# Binding an archaeal cofactor biosynthesis protein

The target was the dinitrogenase iron-molybdenum cofactor biosynthesis domain-containing protein of a Candidatus Bathyarchaeota archaeon.

Target: MAEKPFKRIVIPVLNDAGMNSQVSEHFGRAPYFAVVDINREGTVAKFQMVPNRSEHFGGFGKPPEKIMELNPDAVVTYGMGPRALSMFQSFRIAVLKTVASTVGEVVEAYKRNELEELTEGCREARHL

Starting minibinder: HSPEEDEEFYYVLGMPVRYLLKQYLEKGEPEEPVFAPLGRLVSALGELFPKGDAAELFEKMKEIMRRGKAEGKSVDATFEELEAALMEYLSQ

A model of the two together, with the target as the first chain:
């Protein structure tokens, strides 16, 4: 059994400018996603731009199950509310915090292991 | 909670639910690889919304999906039923 040769990260972005695409504050409202495959050496093995074609019809809308089909290891954000974070965690998708402005800057930060993983467990657990 | 947080939450919740439904109805995945991650998602909902009965929700969602498969329903039609069940749970 071969281990996955790369990590796949999904970055919500405001525009379709490749590595210069600007990181979005919002995952669901981002018009595009940058999908970056980074190998063990820290080199970008694959890069793709995916338009976010979700539509809001009330309720849940048409969420982009395509993102789940890509089987990402992580998503990137400036910050995420605890309820949305819990949903990503329940699906074993890591949430990485960034302060970078562009996809290229996120990739460089990732290579340097500078992206903090957000976890529900970073705060004290409450037990009954 | 803010309107922006609610909207993002519903989006992020619906994304895996619709994905698992598609695997079950269209891709023919067996129940185990579909219902196991669904169960984890519903368990997380139970922690966020403890007034509701998360175990009852999970059983109801499994029944909806099984019925959808048995009756040859589309992903969209079955997802509407799952959405209704989720919204009922979340309104508690």
């Amino acid at each position: 059994m071969a281990e996955k040769p790369f990590k796949r990260i999904v970055i919500p972005v405001l525009n379709d400018a490749g590595m210069n695409s600007q990181v979005s504050e919002h995952f669901g409202r981002a018009p595009y996603f940058a999908v970056v495959d980074i190998n063990r050496e820290g080199t970008v093995a694959k890069f793709q731009m995916v338009p976010n074609r979700s539509e809001h019809f009330g309720g849940f809308g048409k969420p982009p199950e395509k993102i789940m089909e890509l089987n990402p290891d992580a998503v990137v954000t400036y910050g995420m509310g605890p309820r949305a974070l819990s949903m990503f965690q329940s699906f074993r998708i890591a949430v990485l915090k960034t302060v970078a402005s562009t996809v290229g800057e996120v990739v460089e930060a990732y290579k340097r292991n500078e992206l903090e993983e957000l976890t529900e467990g970073c705060r004290e657990a409450r037990h009954l | 909670h803010s309107p922006e947080e609610d909207e993002e939450f519903y989006y992020v919740l619906g994304m895996p639910v619709r994905y698992l439904l598609k695997q079950y109805l269209e891709k023919g995945e067996p129940e185990e690889p579909v219902f196991a991650p669904l169960g984890r998602l519903v368990s997380a909902l139970g922690e966020l919304f403890p007034k509701g009965d998360a175990a009852e929700l999970f059983e109801k969602m499994k029944e909806i999906m099984r019925r959808g498969k048995a009756e040859g329903k589309s992903v969209d039609a079955t997802f509407e039923e799952l959405e209704a069940a989720l919204m009922e749970y979340l309104s508690q």

All structures and binding effects were predicted from computer models of the interface, not measured.

## Around target residues 83–92 and 65–69

The binder was changed by L48Y/L86V, and predicted binding was greatly impaired. In the starting design, which served as the working design, L48 lay against target R83 and S86, and L86 against target F60. The mutant could not be placed reliably on the target. Tyrosine may have crowded one site, or valine fallen short at the other.

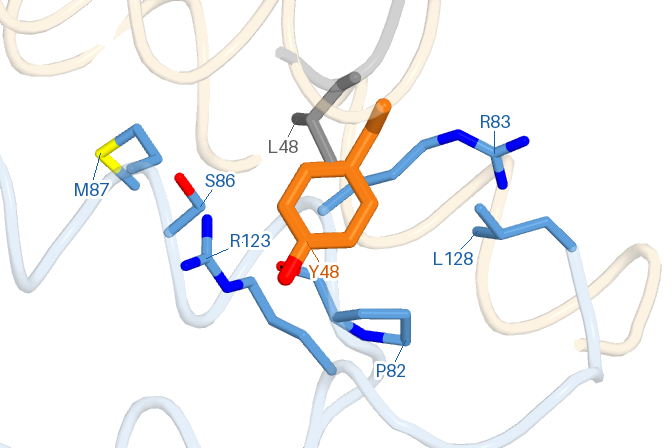
L48Y near target R83, S86 and M87, with the old side chain gray, the new one orange and target residues blue. These views use one predicted model apiece and draw its polar contacts as dashes; only those that persist from model to model count as bonds in the text.

Mutant R40Y/L45F had far lower predicted affinity than the working design. Binder R40 had hydrogen-bonded to the backbone of target S90, despite the nearby positive R92, while L45 touched target M87. No dependable binding mode emerged, possibly because two rings fitted poorly where flexible chains had been.

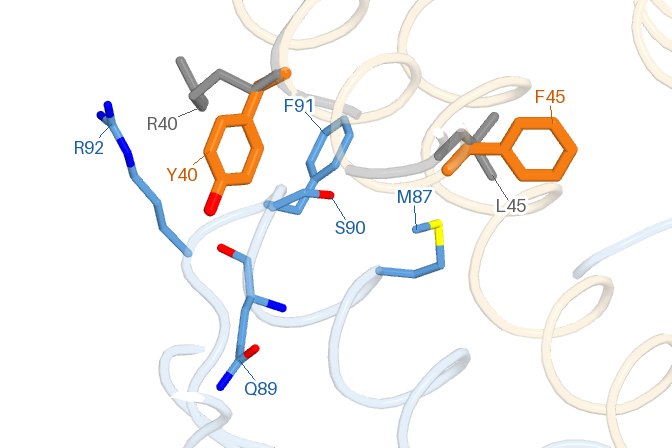
R40Y/L45F overlaid on the earlier pose, near target M87, S90 and R92.

The Y19E/R40T complex was predicted to hold together far less tightly, and its geometry was uncertain. Binder Y19 had rested on target M68 and E69, so glutamate risked repulsion from E69. Threonine was probably too short to keep R40's bond to target S90.

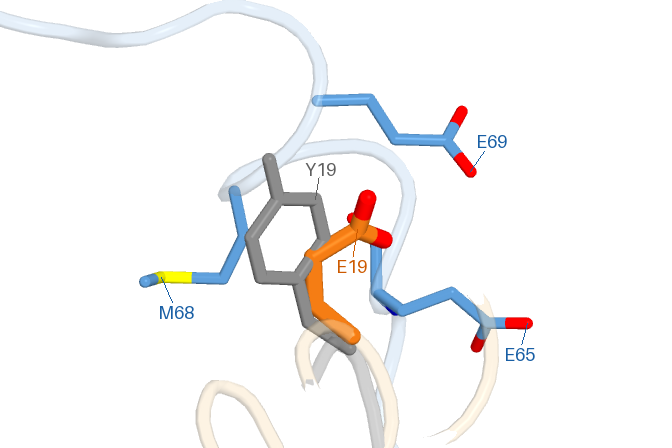
Y19E overlaid on the earlier pose, near target E65, M68 and E69.

With Y19K/L48Y came a large loss of predicted binding and no trustworthy arrangement. Lysine might have paired with target E69, but it gave up the ring covering M68. The recurring L48Y prevented any separate verdict on it.

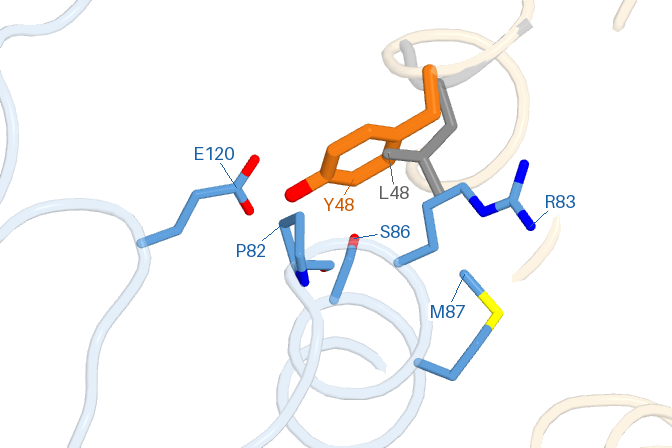
L48Y overlaid on the earlier pose, near target R83, S86 and M87.

Predicted affinity was far lower for L20I/A44G/L48I, whose position on the target was unresolved. Binder L20 had met target F91, A44 had grazed S86, M87 and S90, and L48 had met R83 and S86. Glycine and β-branched isoleucine suit helices less well than alanine and leucine, which may have mattered.

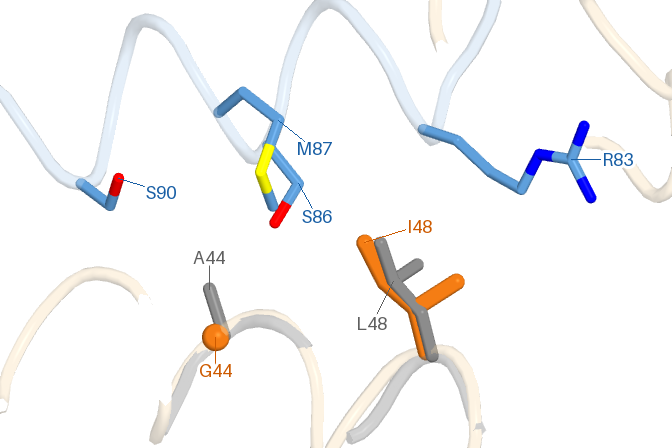
A44G/L48I overlaid on the earlier pose, near target R83, S86, M87 and S90.

## The charged edges

Mutant D6I/E8A was predicted to bind far less tightly, with no reliable placement. Binder D6 had formed a salt bridge with target R83, while E8 only brushed target H26, F27 and M80. Losing the charge pair was a plausible cause.

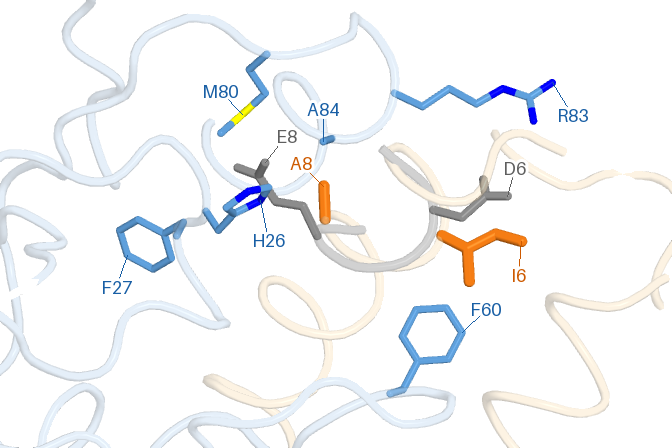
D6I/E8A near target H26, F27, M80 and R83.

The mutations D6M/F49L sharply impaired predicted binding and left the complex ill defined. Both original residues had engaged target R83, D6 through charge and F49 through packing. Methionine cannot form a salt bridge, and leucine lacks a flat face to offer arginine.

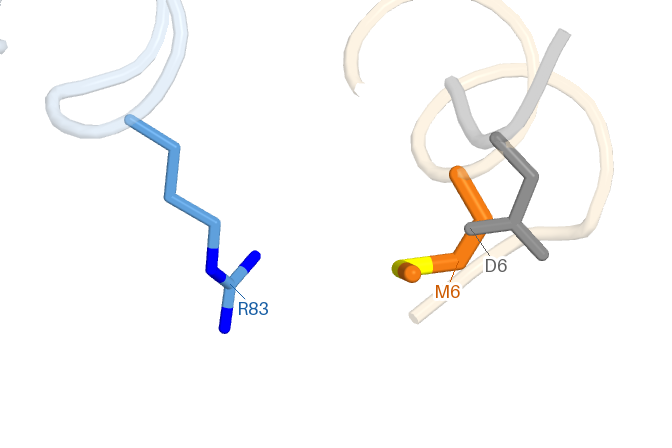
D6M beside target R83.

For E5N/R18N/F49L, computed affinity was far below that of the working design, and no convincing structure emerged. Binder E5 had scarcely reached target G81 and P82. The likelier losses were R18's salt bridge to target E65 and F49's ring against target R83.

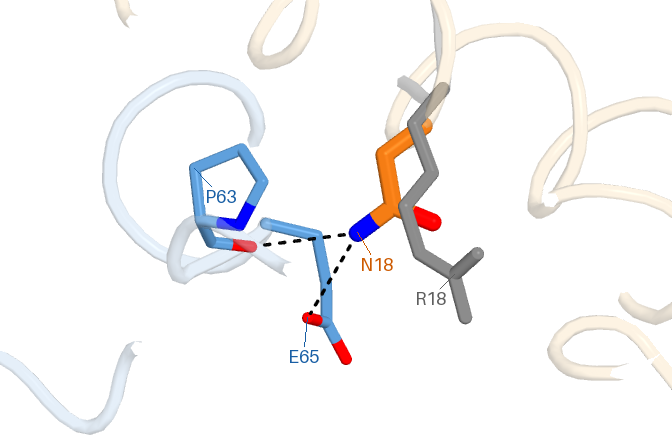
R18N near target P63 and E65.

## Target F60 and the neighboring helices

The F79R/L90H complex was predicted to be far weaker, in an uncertain orientation. Binder F79 had leaned on target F60, which L90 touched only lightly. More polar side chains presumably made poorer partners for that ring.

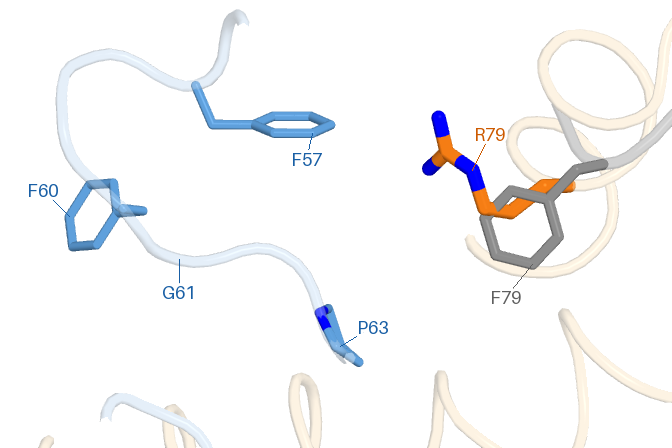
F79R near target F60, G61 and P63.

Introducing R18H/R40W/F79L greatly reduced predicted binding. The original binder residues had supplied the salt bridge to target E65, the hydrogen bond to S90 and aromatic contact with F60, respectively. All were put at risk, but without a credible model the cause stayed open.

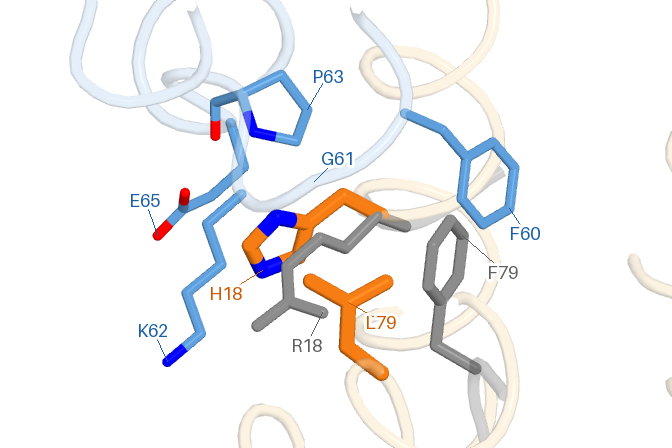
R18H/F79L near target F60, K62, P63 and E65.

Mutant F9Y/P16R/Y19Q had far lower predicted affinity and no settled binding mode. Binder F9 had contacted target R83 and M87, P16 had contacted M68 and F91, and Y19 had contacted M68 and E69. Each replacement added polarity, and arginine at 16 may have buried a charge among greasy side chains.

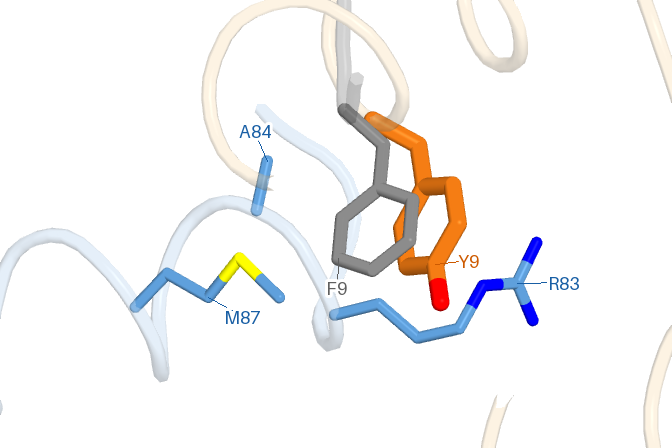
F9Y near target R83, A84 and M87.

Y19N/A44T was predicted to bind far less tightly, again without a reliable structure. Threonine added bulk near target S86, M87 and S90. Asparagine, like glutamate, lysine and glutamine before it, removed the ring over target M68. This suggested that the ring mattered, although Y19 was never changed alone.

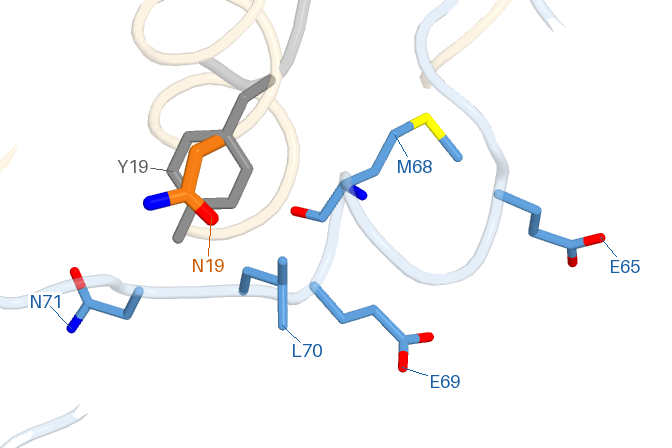
Y19N near target E65, M68 and E69.

## The face of the binder's first helix

The binder was changed by H1N/Y11F, and predicted binding was greatly enhanced. Y11 had touched target G28, P63 and P64. F11 kept G28 and P64 and exchanged P63 for F27, F33 and H56, suggesting that without its hydroxyl the ring settled into an aromatic pocket. N1 still lay against target R83 but lacked histidine's hydrogen bond, and binder E8 gained contact with target A84. Neither mutation was tested alone, and both passed into the new working design.

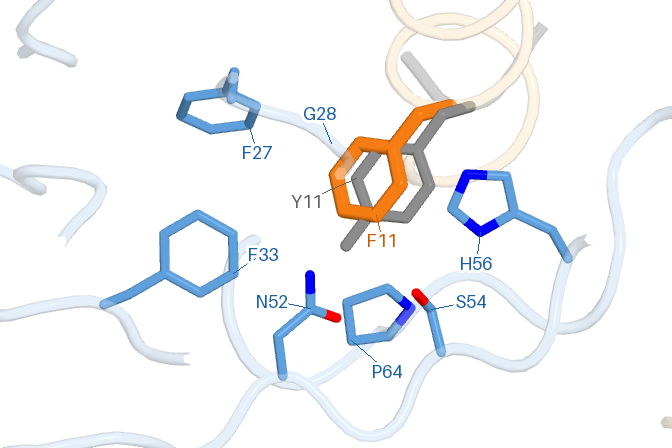
Y11F among target F27, G28, F33, H56 and P64.

Mutant R18N/F49V had lower predicted affinity than this working design. Binder R18 had lain along target K62, P63 and E65, forming a salt bridge with E65 despite K62's like charge. N18 kept only a new hydrogen bond to the P63 backbone, and V49 lost F49's contact with target R83. The new bond apparently did not offset these losses.

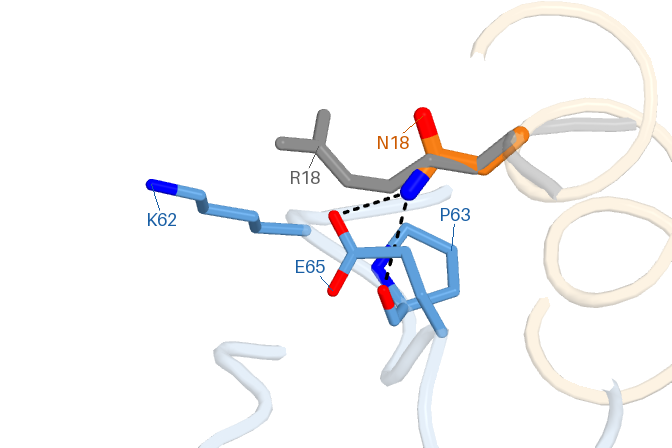
R18N near target K62, P63 and E65.

The R18I/L45I/M87K complex was predicted to be far less tightly bound. Binder I18 still touched target K62 and P63 but no longer E65. I45 retained target M87, and binder K87 retained target F60, though with a charge now near that ring. Target P63 lost binder F79 and gained M15. As in the other R18 mutants, the missing salt bridge may have contributed.

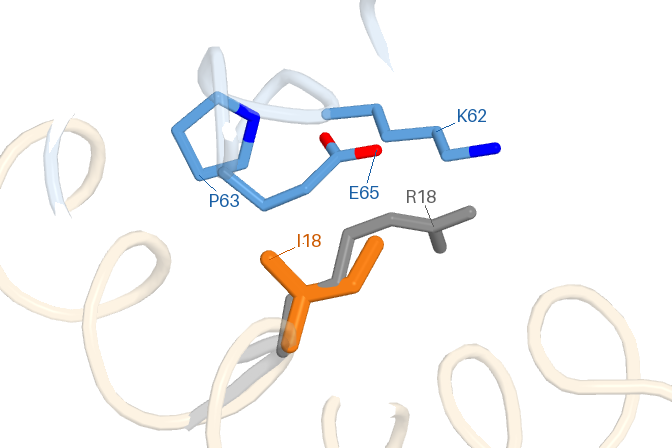
R18I near target K62, P63 and E65.

Y10K/P16L/K60R brought a large gain in predicted binding and became the working design. Binder L16 kept proline's contacts with target M68 and F91 and added M87. Leucine plausibly filled this hydrophobic patch better while restoring a backbone hydrogen bond within the helix. K10 kept target F60 but lost G59, and binder residue 60 made no lasting target contact before or after. Binder V12 lost target A84 and M87, and Y19 lost E69, so the contacts explained the gain only partly, and no single mutation could be credited.

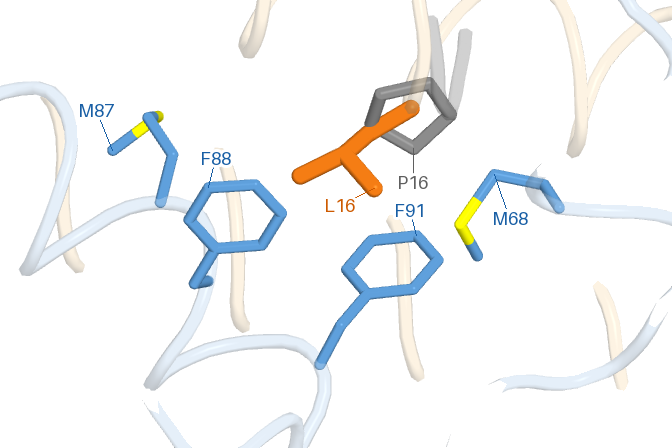
P16L among target M68, M87, F88 and F91.

## The complete interface

The best design overall carried H1N/Y10K/Y11F/P16L/K60R. It was predicted to bind far better than the start, with a confidently modelled interface.

Final minibinder: NSPEEDEEFKFVLGMLVRYLLKQYLEKGEPEEPVFAPLGRLVSALGELFPKGDAAELFERMKEIMRRGKAEGKSVDATFEELEAALMEYLSQ

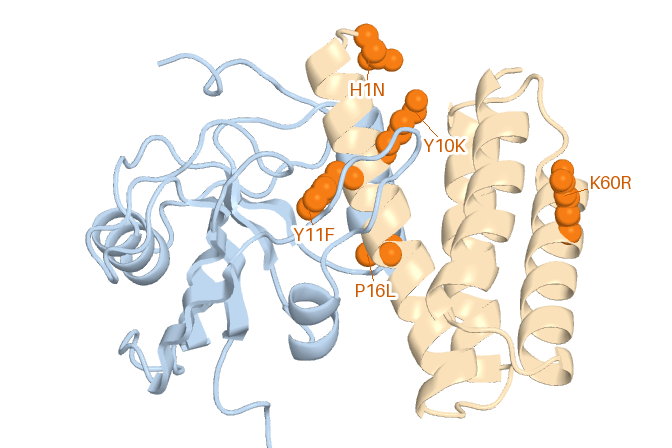
The final complex, with the target pale blue, the binder pale orange and side chains differing from the start as orange spheres.

The predictions favored a hydrophobic center built on the binder's first helix. Phenylalanine at 11 sat among target F27, F33 and P64, and leucine at 16 against M68, M87 and F91. Binder F9, V12, L13, M15, Y19 and L20 extended this surface, supported by L41 and L45. Target F60 was covered by binder residues including L13, F79, L86 and M87.

At the edges, the predictions favored complementary charges: binder D6, E7, E8 and D76 paired with target R83, R29, R126 and K62, respectively, while R18 and K22 faced target E65 and E69. They also favored keeping binder R40 at the target S90 backbone, and L48 and F49 against target R83.

The changes to avoid, according to these predictions, were removing the charge at binder position 6 or 18, losing the ring at 19, 49 or 79, and reshaping 40, 44, 45 or 48. Because every mutant combined mutations, these preferences remained inferences about individual positions.